Client: What is the target, and where does the binder sit on it?

Consultant: It is a bacterial ribosome-associated protein, or possibly one domain of it. The site combines a helical surface with neighbouring strands and loops. Every structure here is computed, and each effect reflects a predicted assessment of the interface rather than a measurement.

Client: These are the starting sequences.

Target: METGTTKNIEINAEPIALYQILKFEALVSSGGEAKAAIDDGRVLVNGEVETRRRKKIMSGDIVEFEGERFNVVLK

Starting binder: SELRRKAEEKLKRFREKLKKAENREELRRIFFSFSYYELRAADKGDDAAFDRIDDIAFEILKAARKRVERREEEERRRQ

Backbone model:
Amino acid sequence: METGTTKNIEINAEPIALYQILKFEALVSSGGEAKAAIDDGRVLVNGEVETRRRKKIMSGDIVEFEGERFNVVLK
Amino acid sequence: SELRRKAEEKLKRFREKLKKAENREELRRIFFSFSYYELRAADKGDDAAFDRIDDIAFEILKAARKRVERREEEERRRQ
């Protein structure tokens, strides 16, 4: 189990919807699972619980799900 | 609606591009370009029309990712 590990997610346009990040990184098996995870308060953005599925994510934001941290970087 | 029809056309192009993708960087560029368009369309209040298109796009991505990962794994074993 990895804890405290931070990975970079490179995006090529901002903003991007929060739930799409979960989908691309294969953290969920379906779009429904991504949306449920966010609805249930299991996702943090910049250290705070985020329940808005389409929270607009920008470069510099940190997304955390199930102990993994993702630093969003605009390429 | 016009936005829905445009999104369906983009989904077709998305599918075509993903069939040709050869590495993870191409998958990233194609997926996030499509995801950006979906977010912009949802801002105009056409959410329900895009949920179905978005689910289809994710299934296409999952298949393409699996193919690309297999190719990269095979390449590593031959080196």
């Amino acid at each position: 189990m990895e804890t405290g590990t931070t990975k970079n997610i490179e995006i090529n346009a901002e903003p991007i919807a929060l739930y799409q990040i979960l989908k691309f990184e294969a953290l969920v098996s379906s779009g429904g699972e991504a949306k449920a995870a966010i609805d249930d308060g299991r996702v943090l953005v910049n250290g705070e619980v985020e329940t808005r599925r389409r929270k607009k994510i920008m470069s510099g934001d940190i997304v955390e799900f199930e102990g993994e941290r993702f630093n969003v970087v605009l390429k | 609606s016009e936005l829905r029809r445009k999104a369906e056309e983009k989904l077709k192009r998305f599918r075509e591009k993903l069939k040709k993708a050869e590495n993870r960087e191409e998958l990233r560029r194609i997926f996030f370009s499509f995801s950006y368009y979906e977010l912009r369309a949802a801002d105009k209040g056409d959410d329900a029309a895009f949920d179905r298109i978005d689910d289809i796009a994710f299934e296409i991505l999952k298949a393409a990712r699996k193919r690309v990962e297999r190719r990269e794994e095979e390449e590593r074993r031959r080196q």

How do they meet?

Consultant: Through the binder's second and third helices. They cover a hydrophobic patch formed by the target's I11, P15, I16 and F24, bordered by charged target residues such as E10, K23, R54 and K75. Each mutant is compared with the working design, the best so far.

Client: What does A42M do in the binder's second helix?

Consultant: It is predicted to be neutral. Methionine lies against the target's R54 just as alanine does, finding no new partner, while binder E38 loses its hydrogen bond to target Y19. Alanine stays.

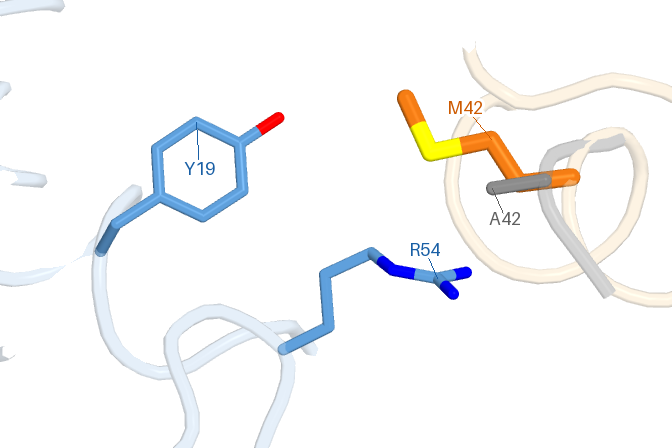
Binder replacement A42M near target Y19 and R54, with the old side chain gray, the new one orange and target residues blue. The close-ups each come from a single predicted structure, whose polar contacts are dashed; the text goes by what most predictions agree on, which may be fewer bonds.

Client: And E25Y+D51L?

Consultant: Predicted binding is about the same, so neither is kept. Binder E25 gives up a salt bridge with target K75, but also an unfavorable approach to target E10. Binder D51, in the third helix, gives up salt bridges with target K35 and R54. Neither new side chain makes steady contact, which suggests these bridges are dispensable, at least in this combination.

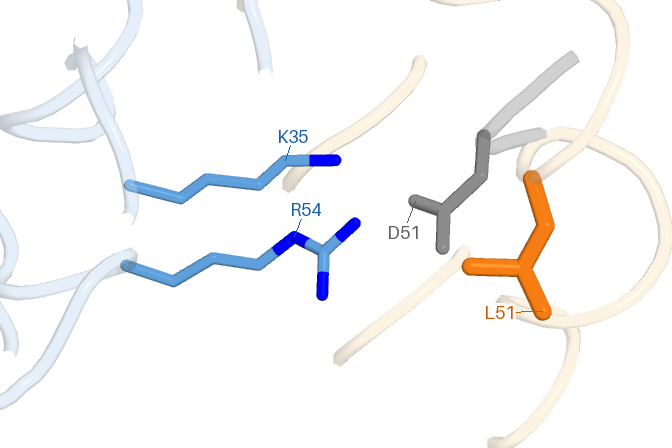
Binder replacement D51L with target K35 and R54.

Client: What about E25L alone?

Consultant: That is predicted to be deleterious. Leucine loses the bridge to target K75 and only grazes target E10. The previous mutant loses the same bridge without a net penalty, so the contacts don't explain the difference.

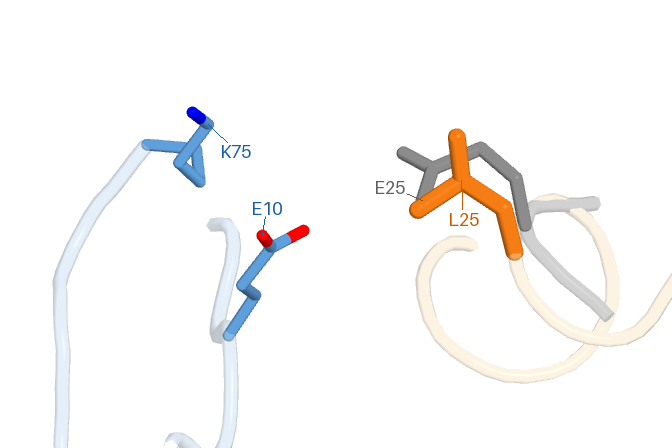
Binder replacement E25L with target E10 and K75.

Client: How does A63V, in the third helix, fare?

Consultant: Predicted binding is stronger, and this becomes the working design. Neither alanine nor valine has steady contact with the target. Elsewhere, binder S33 gains a hydrogen bond to target N12, and binder E38 loses its bond to target Y19. The larger side chain may adjust how the binder's helices sit together, but that is an inference.

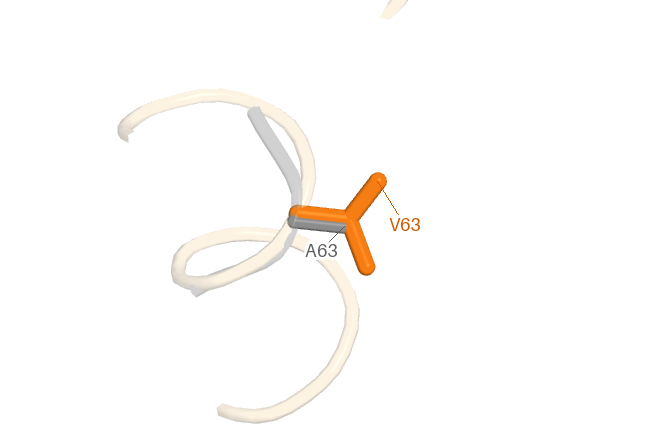
Binder replacement A63V, with no target residue close enough to draw.

Client: What happens with F32V in the second helix?

Consultant: It is predicted to be strongly deleterious. The phenylalanine nestles among the target's I11, I16, I21 and F24. Valine keeps I11 and I16 and touches N12, but no longer reaches I21 or F24. Binder R24 and R28 also lose salt bridges, and binder L27 leaves target F24. Valine is probably too small to span this patch and steady its neighbours.

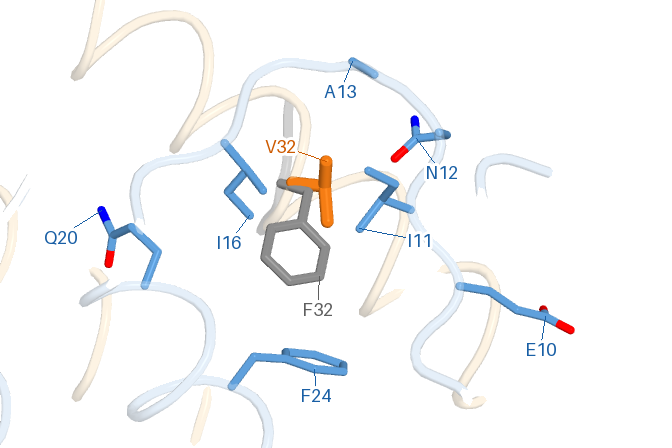
Binder replacement F32V with target residues including I11, I16 and F24.

Client: And Y36S, one turn along?

Consultant: Predicted binding is weaker. The tyrosine rests on the target's loop at A13, E14 and P15. Serine trades that for a hydrogen bond to the P15 backbone, and the bond from binder S33 to target N12 disappears. Aromatic rings pack well against proline, and a small polar group seems a poor substitute.

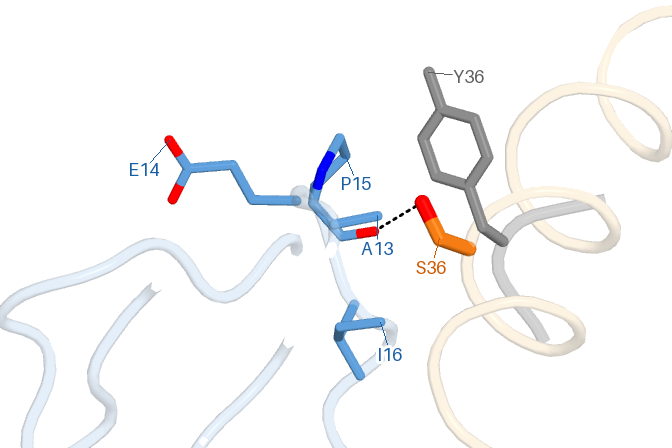
Binder replacement Y36S with target A13, E14, P15 and I16.

Client: What do you make of R28V+E59K?

Consultant: The pair is predicted to be strongly deleterious. Binder R28, in the second helix, lies across target E10 and F24 and forms a salt bridge with E10. Valine retains only the F24 contact, and binder L27, S33 and R65 lose contacts too. Position 59, in the third helix, has no steady target contact either way. That makes the missing arginine the likelier cause, though the charge reversal at 59 could contribute.

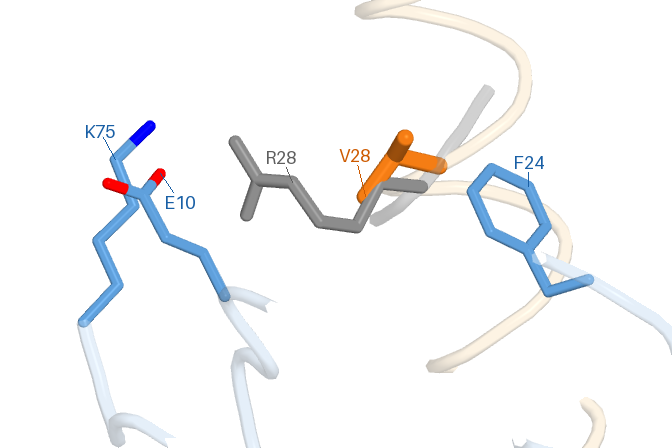
Binder replacement R28V with target E10, F24 and K75.

Client: How about E25K+D54A?

Consultant: Predicted binding is much weaker. Binder D54, in the third helix, lies against target Y19, hydrogen-bonds to Y19 and Q20, and forms a salt bridge with K23. Alanine merely brushes K23. Binder E25 hardly reaches target K75 in the working design, and lysine there has no steady contact. Binder R29 and S33 also lose their bonds to target N12. Removing the aspartate's polar network is a plausible cause, but the replacements can't be separated here.

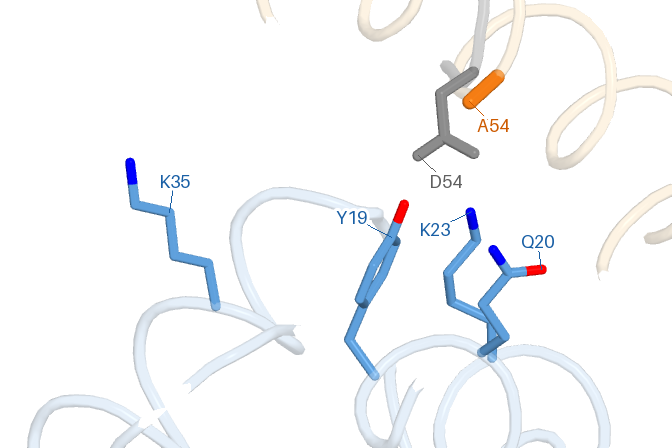
Binder replacement D54A with target Y19, Q20, K23 and K35.

Client: What is the outcome for R28Y+E59Q?

Consultant: This mutant is predicted to be strongly deleterious. Its placement on the target is too uncertain to describe new contacts. Tyrosine cannot reproduce the arginine's charge pairing with target E10, which may matter, but position 59 again changes alongside it.

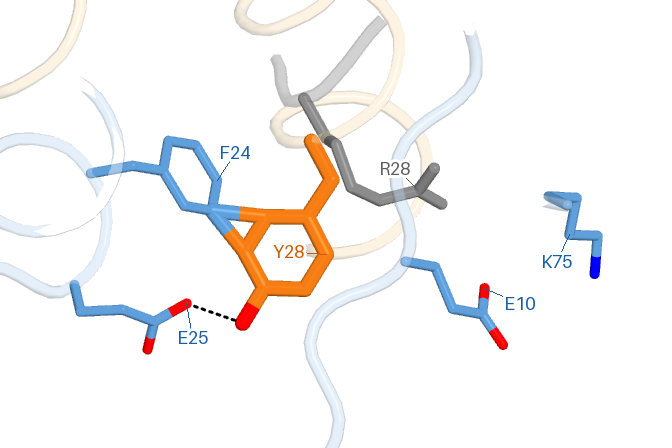
Binder replacement R28Y with target E10, F24, E25 and K75.

Client: And F31M+L39M, both in the second helix?

Consultant: Predicted binding is far weaker. Binder F31 contacts target Q20, K23 and F24, whereas methionine keeps only F24. At 39, methionine holds target P15 and I16 and picks up A17, but lets go of R54 and K56. Neighbouring contacts rearrange, with binder R24 and L27 both leaving target F24. Both replacements are hydrophobic, so shape probably matters, although neither can be blamed alone.

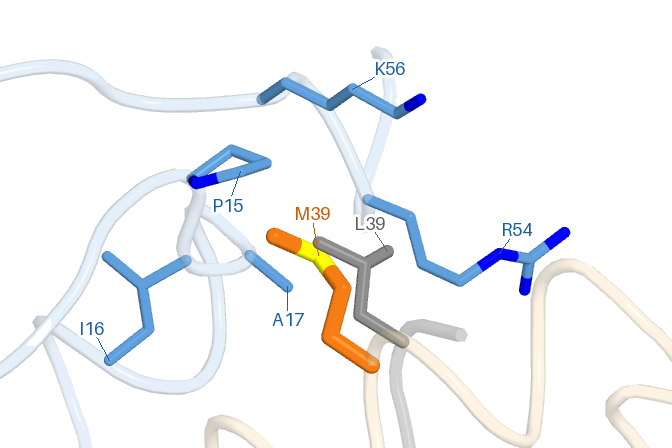
Binder replacement L39M with target P15, I16, A17, R54 and K56.

Client: What does R28Q do by itself?

Consultant: It is predicted to be deleterious. Glutamine still lies against target E10 and F24 and hydrogen-bonds to the E10 backbone, but the salt bridge is gone. Binder Y36 also slips off target E14. With position 59 unchanged, this is cleaner evidence that the arginine matters, probably through its positive charge as well as its reach.

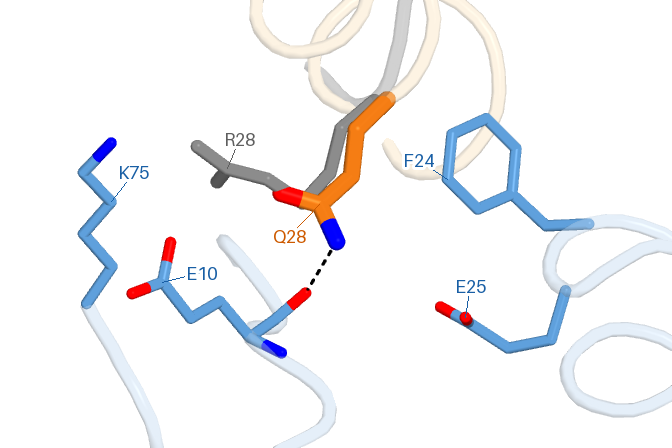
Binder replacement R28Q with target E10, F24, E25 and K75.

Client: And F31R?

Consultant: Predicted binding is much weaker, and no reliable arrangement of the complex emerges. The original ring sits against target Q20, K23 and F24. Arginine would bring a positive charge into that partly hydrophobic space, close to a lysine. Together with the methionine-containing mutant, this suggests a preference for the ring.

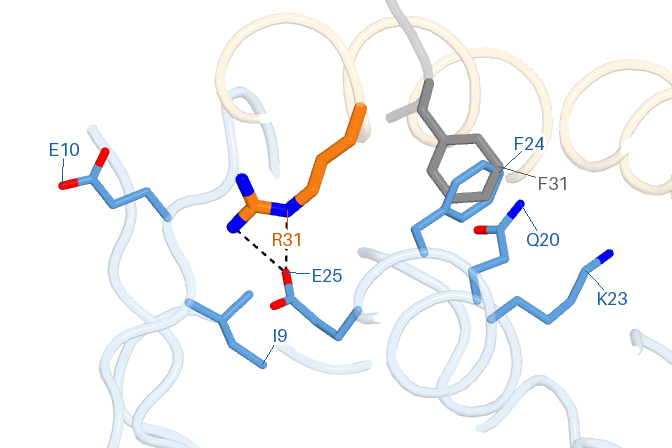
Binder replacement F31R with target residues including Q20, K23 and F24.

Client: How does K62Q, in the third helix, compare?

Consultant: The replacement is predicted to be deleterious. Lysine and glutamine both hydrogen-bond to the backbone of target S29, so the contacts offer no clear explanation. A charged donor may make the better bond, or the lysine may help the binder's own helix.

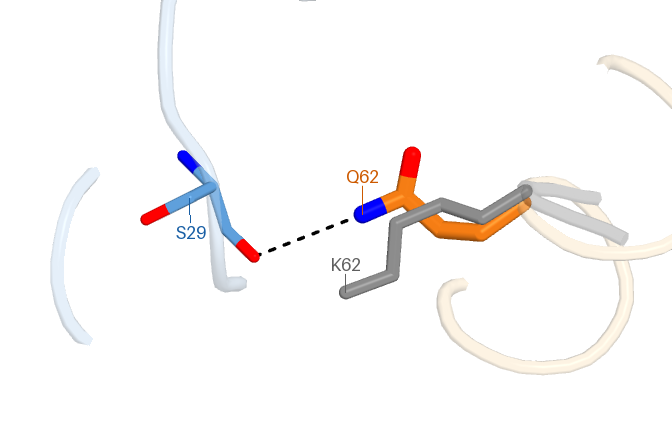
Binder replacement K62Q with target S29.

Client: What about E38V in the second helix?

Consultant: Predicted binding is substantially weaker. In the working design, the glutamate hydrogen-bonds to target Q20. Valine has no steady target contact, and binder D54 loses its salt bridge to target K23 as well. The two acids may support a shared polar network, and valine is also less suited to a helix.

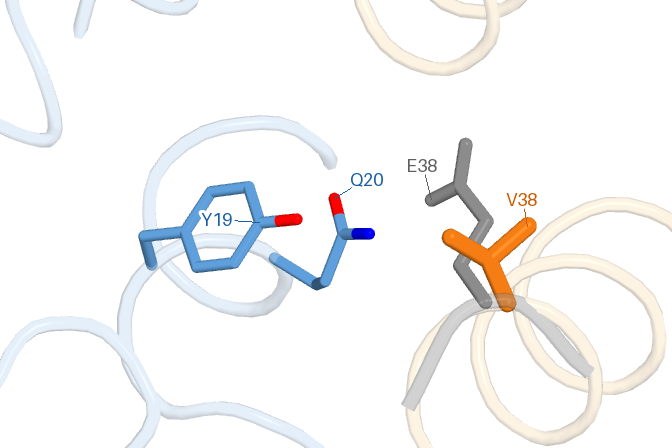
Binder replacement E38V with target Y19 and Q20.

Client: What follows from R29D, also in that helix?

Consultant: It is predicted to be beneficial and joins A63V in the working design. Aspartate preserves the packing and backbone hydrogen bond with target N12, and adds a salt bridge to target K75. Binder R28 no longer sits close to that like-charged lysine, while binder F32 gains contact with target I9 and Q20. An acid appears to complement this edge of the site better than another arginine.

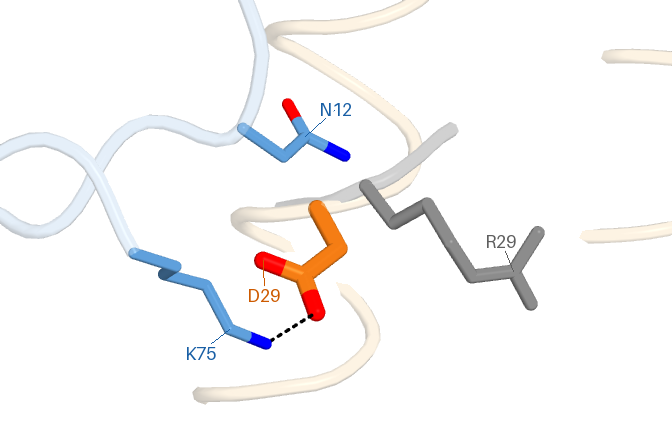
Binder replacement R29D with target N12 and K75.

Client: And E2R+L61F?

Consultant: Predicted binding is stronger, and both are carried forward. Position 2, in the first helix, has no steady target contact before or after. At 61, in the third helix, phenylalanine takes over leucine's contact with target F24. Binder L39 gains target A17 and R54, although binder L27, F32 and F58 each shed some packing and R28 nears target K75 again. Ring-to-ring packing may explain the gain, but a contribution from E2R cannot be excluded.

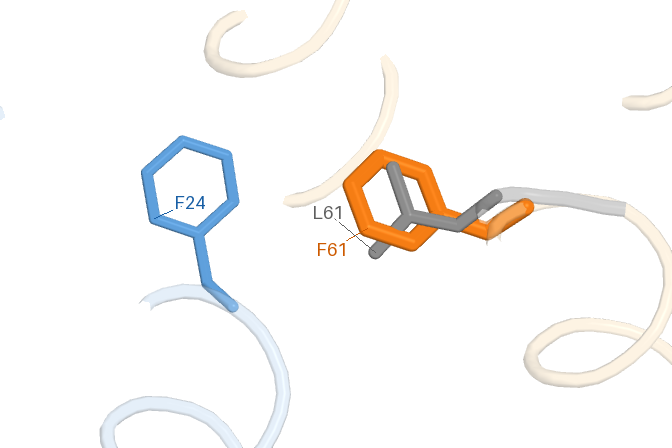
Binder replacement L61F with target F24.

Client: What does L39F+D47E do?

Consultant: It is predicted to be neutral, so the working design stands. Phenylalanine at 39 keeps target P15, A17 and R54, exchanges I16 for K56, and adds a backbone hydrogen bond to R54. Glutamate at 47, in the third helix, preserves the salt bridge to R54 and also packs against it. Meanwhile binder D43 loses its bridge to target K56. The gains and losses may simply cancel.

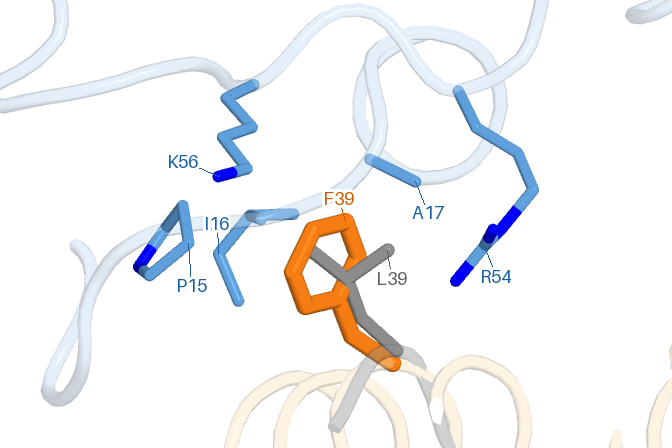
Binder replacement L39F with target P15, I16, A17, R54 and K56.

Client: Which design is best overall?

Consultant: The one carrying E2R+R29D+L61F+A63V. Its predicted binding is much stronger than the starting binder's, and its interface is modelled with confidence.

Final binder: SRLRRKAEEKLKRFREKLKKAENREELRDIFFSFSYYELRAADKGDDAAFDRIDDIAFEIFKVARKRVERREEEERRRQ

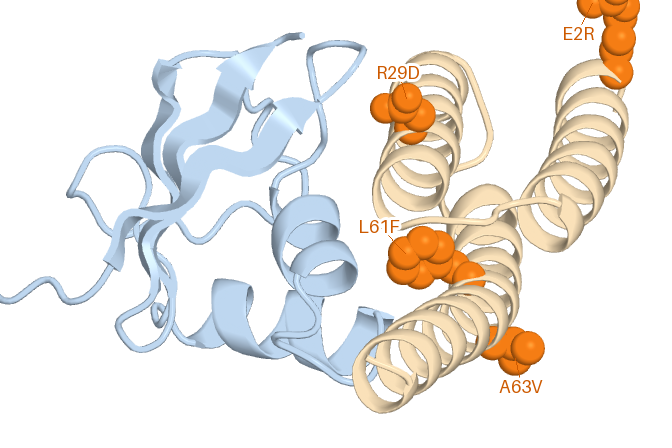
The whole final complex, with the target pale blue, the binder pale orange and the side chains that differ from the start shown as orange spheres.

Client: So what does this target want from a binder?

Consultant: The predictions favor an aromatic centre: binder F31 against target Q20, K23 and F24, F32 across the patch from I11 to F24, and Y36 over the P15 loop. Binder F61 also meets target F24, though its benefit appears only alongside E2R. Valine at 63 seems to help indirectly.

Around that centre, they favor matched polar groups: binder R28 for target E10, D29 for target K75, E38 for target Q20, and K62 for the target's S29 backbone. Binder D54 probably belongs here too, facing target Y19, Q20 and K23. Positions 42, 47 and 51 look more tolerant, the latter two judging only from paired replacements.

The predictions argue against shrinking the rings at 32 and 36, putting a positive charge at 31, placing leucine at 25, or removing the charges at 28, 38 and 62.